A glutamate near the end of the target's sequence gives this site its character: it sits right beside a leucine, putting a negative charge next to a greasy side chain. The target is an IS66 family transposase from Rhodobacterales, possibly just one domain of it, and its partner is a 76-residue minibinder.

Target sequence: NRGALPKHLPRVEEVIEPESLTSACGGCLHCIGEDVSERLDIIPAQFRVIVTRRPKYACRSCTDGVVQAPAPDRLIPGGLPSEALVAHVLVSKYADHLPLYRQAQIYARQGIDLDRSTLADWVGRAAFELRP

Starting binder: GLRAVEQNHIDMIAELKAIRRDFKRRLKASSDKAERKMLKRRIRLAAAVIRSAKTNLAATRKRMKVAIANGESLDN

A model of the two together, with the target as the first chain:
Amino acid sequence: NRGALPKHLPRVEEVIEPESLTSACGGCLHCIGEDVSERLDIIPAQFRVIVTRRPKYACRSCTDGVVQAPAPDRLIPGGLPSEALVAHVLVSKYADHLPLYRQAQIYARQGIDLDRSTLADWVGRAAFELRP
Amino acid sequence: GLRAVEQNHIDMIAELKAIRRDFKRRLKASSDKAERKMLKRRIRLAAAVIRSAKTNLAATRKRMKVAIANGESLDN
Repeated sequence: NRGALPKHLPRVEEVIEPESLTSACGGCLHCIGEDVSERLDIIPAQFRVIVTRRPKYACRSCTDGVVQAPAPDRLIPGGLPSEALVAHVLVSKYADHLPLYRQAQIYARQGIDLDRSTLADWVGRAAFELRP
Repeated sequence: GLRAVEQNHIDMIAELKAIRRDFKRRLKASSDKAERKMLKRRIRLAAAVIRSAKTNLAATRKRMKVAIANGESLDN
């Protein structure tokens, strides 16, 4: 359905060829056209782990101590979620009316155990930060 | 319905853009290191929420287009 498939989505091309390109007469077959069809596809949302490394450096010549980039300032200090994950939970709850208990069930099916109280804590902290 | 969901995302985006604009204004006016750090964090969070809501809004609008083509109500 040409009109229903948005142009902004990435296209994955596949070409299906005959098993042989040799004519019954022994000659080579030439391409004279093609039929094109499109199907909408989905890749399920996936969790990932962000690993932040902060190396410590020292000078070999002097002993002025260790140099290291400071720890990032995070919404939840030392905590599990990225801002993107917290944002997803927030938007799901408030704009899609997806209650936190149901979100917990959805994530559990993906092998991610996040209980309701953890999600509630993230929402509360984000809501406090985003106060006018 | 799909119309209500669309509106929720539009409203959230607009609200968060106004909030982010205020944080940016306050950041520009601030010389306090701790306050600037806090405001930068809040701006990043607002931006993340806006991005997530925009993704969902686009998805909702695609669903609405299909529903219209099928003669379905957007208010269910």

Every structure and binding effect here is a computed estimate that experiments would need to confirm.

Two binder helices face the target. Helix 1 reaches the target's Val91, Ala95, Asp96, His97 and that leucine, Leu130. Helix 2 lies across a nonpolar patch flanked by acidic target residues, including Asp73, Glu83 and our glutamate, Glu129. Each design below edits the baseline, meaning the best binder so far.

## Design 1: Lysine to arginine

How is binding affected by changing the binder's Lys37 to Arg?

Prediction: It isn't, really. Lys37, on helix 2, rests against the target's loop residue Asp73, while arginine only grazes it. Both side chains are long and positive, which may explain the tie. The baseline keeps its lysine.

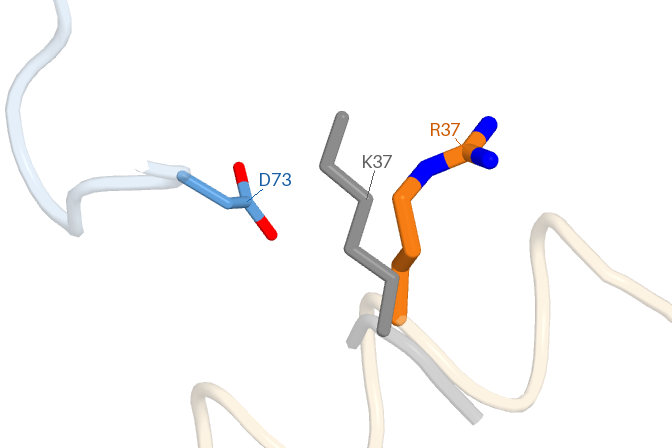
Lys37 to Arg beside the target's Asp73, with the old side chain in gray, the new one in orange and the target in blue. The close-ups each come from a single predicted structure, whose polar contacts are dashed; a bond that most other predictions lack is treated as absent in the text.

## Design 2: Positions 5, 45 and 53

Do Val5 to Met, Leu45 to Trp and Ala53 to Gly hurt binding?

Prediction: Yes, they hurt it. On helix 2, Trp45 keeps leucine's contacts with the target's Leu75, Ala126 and Leu130, adds Glu83, Val86 and Ala87, and hydrogen-bonds to the Ala126 backbone. But Gly53 largely lets go of the target's Val91, and Met5 stays peripheral on helix 1. With the edits made together, none can be singled out, and all are dropped.

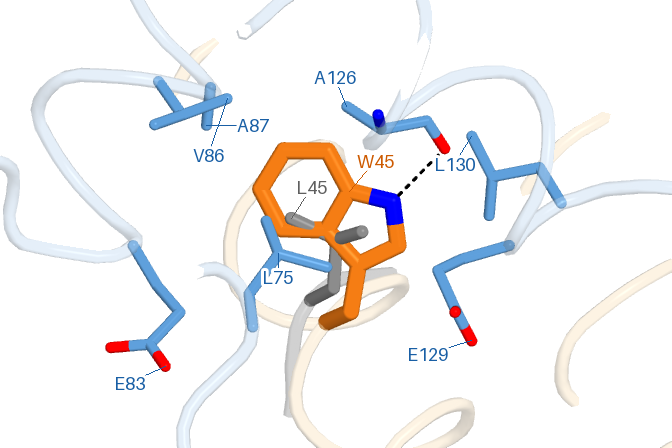
Leu45 to Trp among target residues including Leu75, Val86, Ala126 and Leu130.

## Design 3: Positions 41, 52 and 62

Which way does affinity move with Arg41 to His, Ser52 to Met and Lys62 to Arg, all on helix 2?

Prediction: Downward. His41 still touches the target's Asp73, but arginine's salt bridges to Asp73 and Glu129 are gone. Met52 extends from the target's Ala87 to His88 and Val91, Arg62 settles against the target's His8, and new salt bridges form elsewhere. The loss at position 41 may outweigh those gains. The baseline stands.

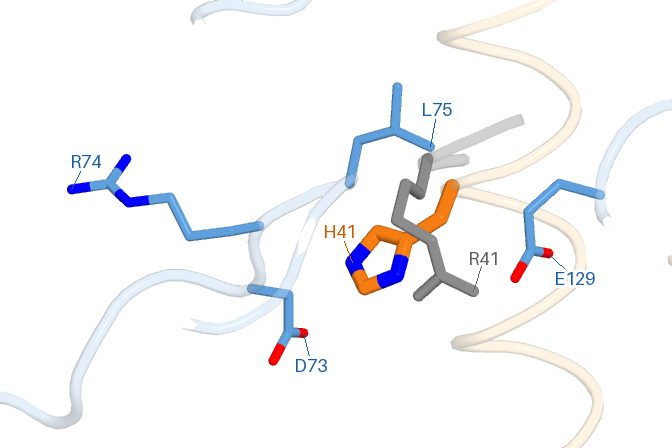
Arg41 to His near the target's Asp73, Arg74, Leu75 and Glu129.

## Design 4: Alanine to methionine

Where does the Ala53 to Met design stand relative to the baseline?

Prediction: Far behind. Ala53 tucks its methyl group against the target's Val91, and with methionine there, no reliable bound arrangement emerges. A likely reading is that helix 2 passes too close to the target here to fit a long side chain. Alanine stays.

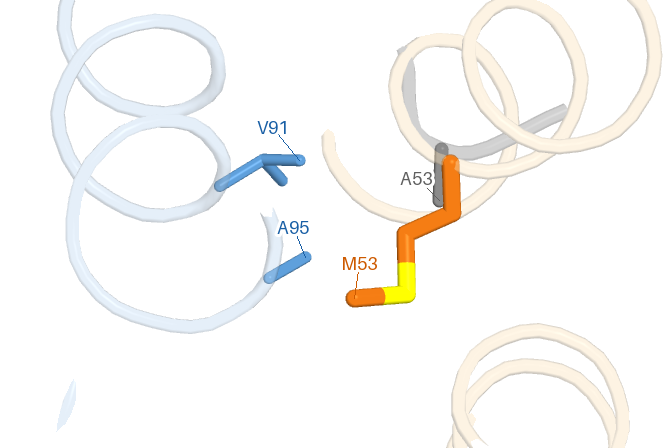
Ala53 to Met beside the target's Val91 and Ala95.

## Design 5: Leucine to phenylalanine

Does the binder gain or lose affinity with Leu45 to Phe?

Prediction: It gains affinity. The ring retains the target's Leu75, Ala126 and Leu130 and also reaches Glu83, Val86, Ala87 and Glu129. It seems to fill a mostly hydrophobic hollow that leucine only partly occupies, burying enough surface to offset the loss of a salt bridge between the binder's Arg42 and the target's Glu129. This design becomes the baseline.

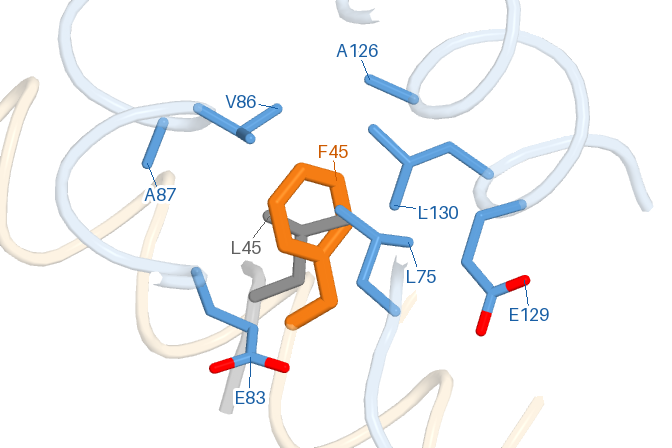
Leu45 to Phe among target residues including Leu75, Val86, Ala87 and Leu130.

## Design 6: Phenylalanine to tyrosine

Does Phe45 to Tyr undermine what the baseline already does well?

Prediction: Yes, severely. Tyrosine adds only a hydroxyl, yet the ring loses the target's Ala87 and Glu129, and contacts gained elsewhere do not compensate. Burying a hydroxyl is costly unless it finds a hydrogen-bond partner, and none appears on the target, which could explain the drop. Phe45 stays.

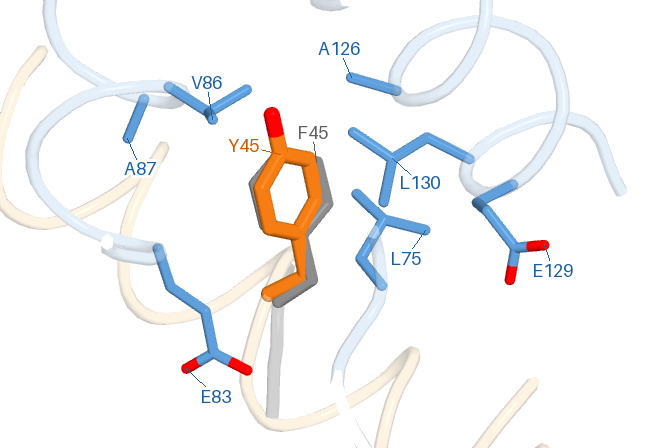
Phe45 to Tyr with target residues including Ala87, Ala126, Glu129 and Leu130.

## Design 7: Isoleucine to tyrosine

How is binding affected by Ile19 to Tyr, on helix 1?

Prediction: Negatively. Either side chain merely brushes the target's Leu130, and the binder's Arg44 even gains a salt bridge to the target's Glu83. The contacts do not explain this result. The baseline keeps Ile19.

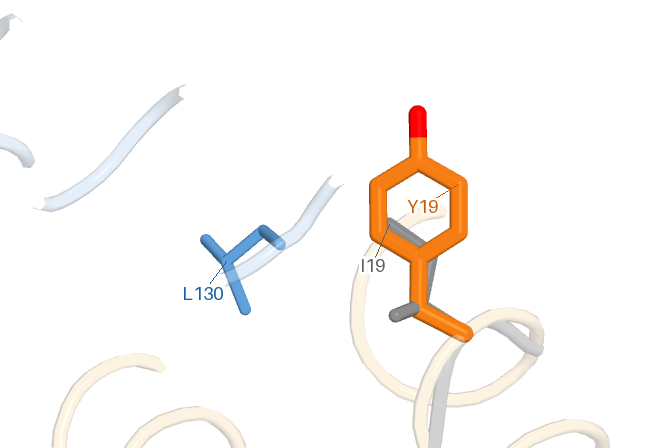
Ile19 to Tyr next to the target's Leu130.

## Design 8: Arginine to alanine

Does Arg41 to Ala hurt binding?

Prediction: Yes, a great deal. Arg41 forms salt bridges with both Asp73, in a target loop, and Glu129, in a target helix. Alanine makes no lasting contact at all. Since this edit comes alone, it shows that the arginine matters, probably because bridging those acids is worth far more than any repulsion from the target's nearby Arg125. The edit is dropped.

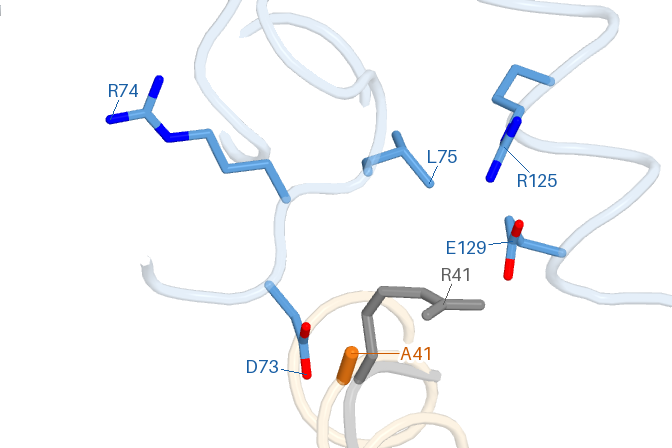
Arg41 to Ala with target residues including Asp73, Arg125 and Glu129.

## Design 9: Positions 5, 9 and 59

Which way does affinity move with Val5 to Thr, His9 to Asn and Ala59 to Lys?

Prediction: Upward. On helix 1, Thr5 skims the target's Ala95 and Asp96 just as valine does, while Asn9 gives up histidine's packing against Ala95 and its hydrogen bond to Asp96. Position 59, on helix 2, has no stable partner either way. Meanwhile, the binder's Asn56 takes over from Ala53 against the target's Val91. These contacts offer no clear reason for the gain, and no single edit can claim it. All three enter the baseline.

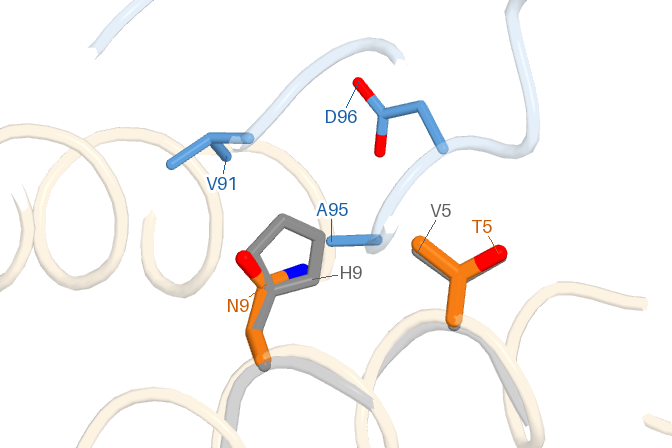
His9 to Asn and Val5 to Thr near the target's Val91, Ala95 and Asp96.

## Design 10: Positions 16, 19 and 41

Where do Leu16 to Val, Ile19 to Met and Arg41 to Gly leave the binder relative to the baseline?

Prediction: A long way behind. On helix 1, the shorter Val16 loses the target's Leu130, and Met19 is as marginal there as isoleucine. Gly41 forfeits the salt bridges to the target's Asp73 and Glu129, and glycine also tends to loosen helices. Design 8 makes position 41 the leading suspect, though the others may contribute. None of the edits is kept.

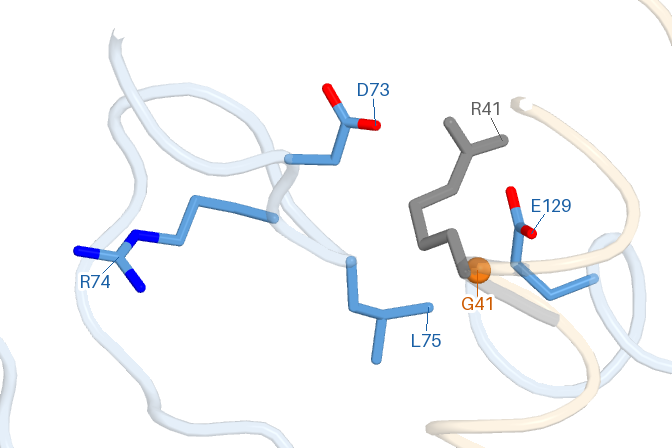
Arg41 to Gly near the target's Asp73, Arg74, Leu75 and Glu129.

## Design 11: Phenylalanine to leucine

Does the baseline gain or lose affinity with Phe45 to Leu?

Prediction: It loses affinity. Contact shrinks back to the target's Leu75, Ala126 and Leu130, while the binder's Arg42 recovers its salt bridge to the target's Glu129. This mirrors Design 5 and again suggests that filling the hollow is worth more than that charge pair. Phenylalanine remains.

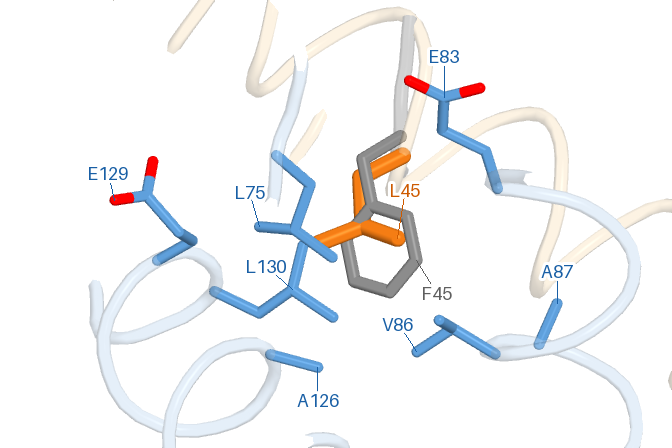
Phe45 to Leu among target residues including Leu75, Ala126 and Leu130.

## Design 12: Positions 37, 52 and 53

Do Lys37 to Ala, Ser52 to Ala and Ala53 to Leu undermine the baseline?

Prediction: Yes, badly. Ala37 scarcely reaches the target's Asp73, position 52 moves from the target's Ala87 to Val91, and Leu53 presses on Val91 too. Over on helix 1, Asn8 loses its hydrogen bonds to the target's Ala95 backbone and His97. Bulk at position 53 may be levering the binder out of place, in line with Design 4, but this combination cannot prove it. The baseline is unchanged.

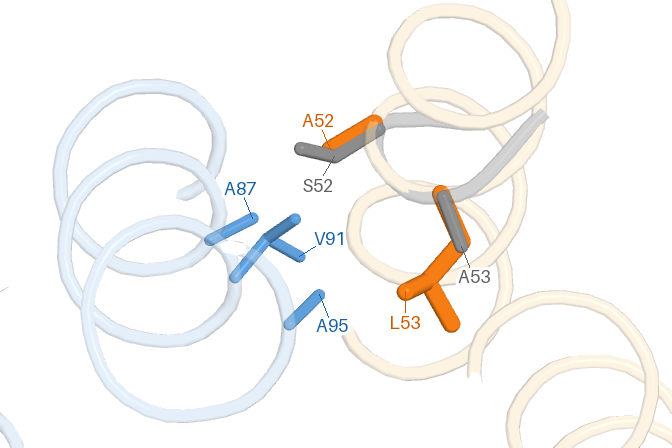
Ser52 to Ala and Ala53 to Leu by the target's Ala87, Val91 and Ala95, with the old binder overlaid on the new pose.

## Design 13: Positions 23, 45 and 48

How is binding affected by Phe23 to Tyr, Phe45 to Ile and Ala48 to Phe?

Prediction: Very negatively. On helix 1, Tyr23 trades packing against the target's Leu130 for hydrogen bonds to the backbone of Glu129 and Arg131. Ile45 loses the target's Glu83, Val86, Ala87 and Ala126, although nearby Phe48 now leans on Glu83 and Ala84. Poorer coverage of the hydrophobic patch is a plausible cause, with each edit's share unknown. All are discarded.

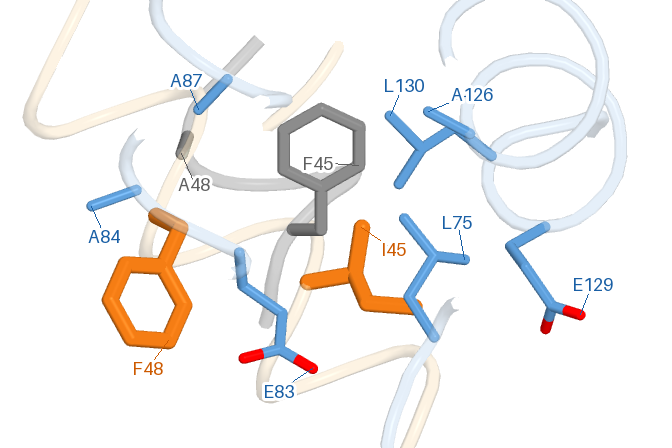
Phe45 to Ile and Ala48 to Phe with target residues including Leu75, Glu83, Ala84 and Leu130.

## Design 14: Positions 41, 42 and 48

Do Arg41 to Met, Arg42 to Tyr and Ala48 to Ile hurt binding?

Prediction: Yes, greatly. In the baseline, Arg41 bridges the target's acids, Arg42 hydrogen-bonds to the backbone of the target's Glu129 and Arg131, and Ala48 sits lightly by Glu83 and Ala87. The edited binder cannot be placed with confidence, so its contacts are unknown. Removing positive charges from beside an acidic surface is a likely problem. The baseline holds.

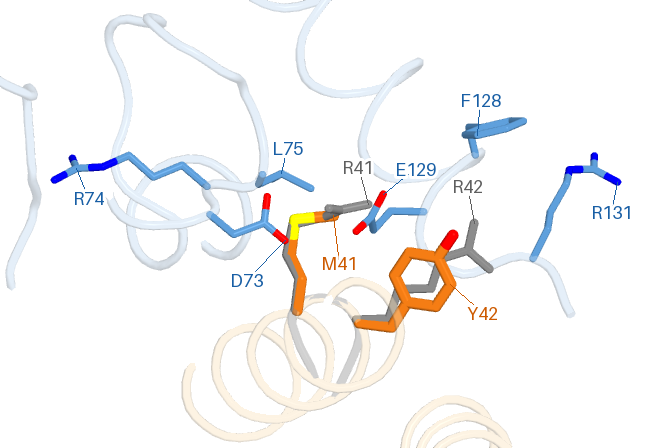
Arg41 to Met and Arg42 to Tyr, overlaid on the earlier design's pose, near the target's Asp73, Glu129 and Arg131.

## Design 15: Positions 41, 42 and 45

Which way does affinity move with Arg41 to Tyr, Arg42 to Trp and Phe45 to Met?

Prediction: Sharply downward. There is no trustworthy complex to inspect. Aromatic side chains cannot supply the arginines' charge beside the target's Asp73 and Glu129, and flexible methionine may fill the hollow less well than a ring. Any of these could contribute, and none is carried forward.

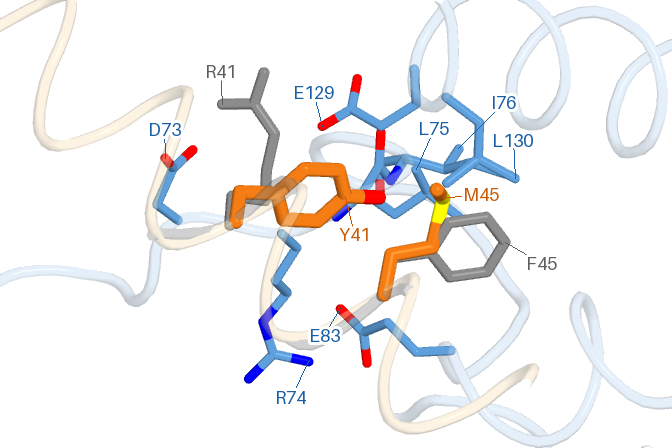
Phe45 to Met and Arg41 to Tyr, overlaid on the earlier design's pose, near the target's Asp73, Leu75, Glu129 and Leu130.

## Design 16: Positions 37, 41 and 44

Where does a design with Lys37 to Glu, Arg41 to Met and Arg44 to Trp stand against the baseline?

Prediction: Far behind. All three original residues engage the target's Asp73: Lys37 by packing, Arg41 by a salt bridge and Arg44 by a hydrogen bond to its backbone. The edited binder finds no convincing placement, perhaps because this stretch of helix 2 sheds positive charge and now offers an acid to an acid. The edits are dropped.

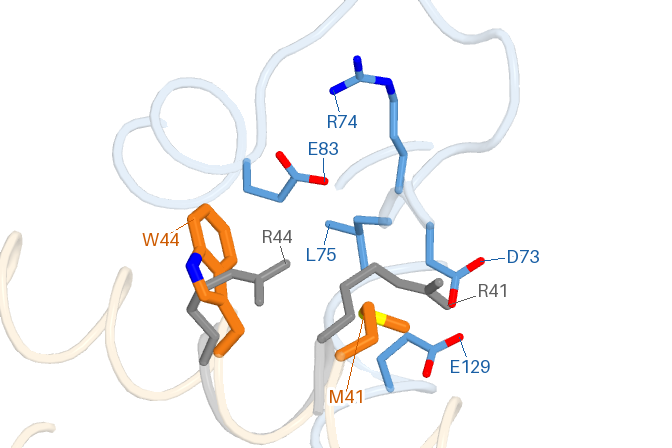
Arg41 to Met and Arg44 to Trp with target residues including Asp73, Glu83 and Glu129.

## What this target wants

The best binder overall is Design 9, which carries Leu45 to Phe along with Val5 to Thr, His9 to Asn and Ala59 to Lys. It is predicted to bind far better than the starting design, and its interface is modelled with confidence.

Final binder: GLRATEQNNIDMIAELKAIRRDFKRRLKASSDKAERKMLKRRIRFAAAVIRSAKTNLAKTRKRMKVAIANGESLDN

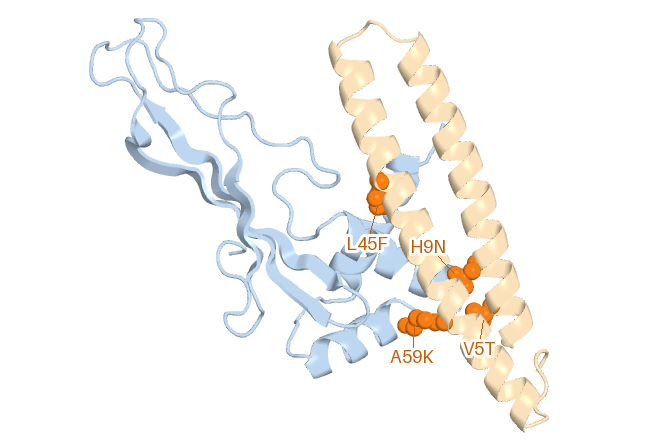
The final complex, with the target in pale blue, the binder in pale orange and side chains that differ from the start as orange spheres.

The predictions favor two anchors on the binder's helix 2. One is phenylalanine at position 45, in the hollow lined by the target's Leu75, Val86, Ala87, Ala126 and Leu130. Leucine appears too small there, and tyrosine too polar or too long. The other is arginine at position 41, bridging the target's Asp73 and Glu129. Every design that replaces it falls behind.

Around these anchors, the favored binder keeps Lys37, Arg42 and Arg44 positive, and lays nonpolar Met12, Leu16, Phe23 and Val49 over the target's hydrophobic surface. Its Asn8 and Asn56 supply hydrogen bonds to the target's Ala95 to His97 stretch. Most of these supporting roles rest on modelled contacts rather than isolated edits.

Finally, the predictions favor a small alanine at binder position 53, facing the target's Val91. They argue against adding bulk there, putting a hydroxyl on the ring at position 45, or removing the charge at position 41.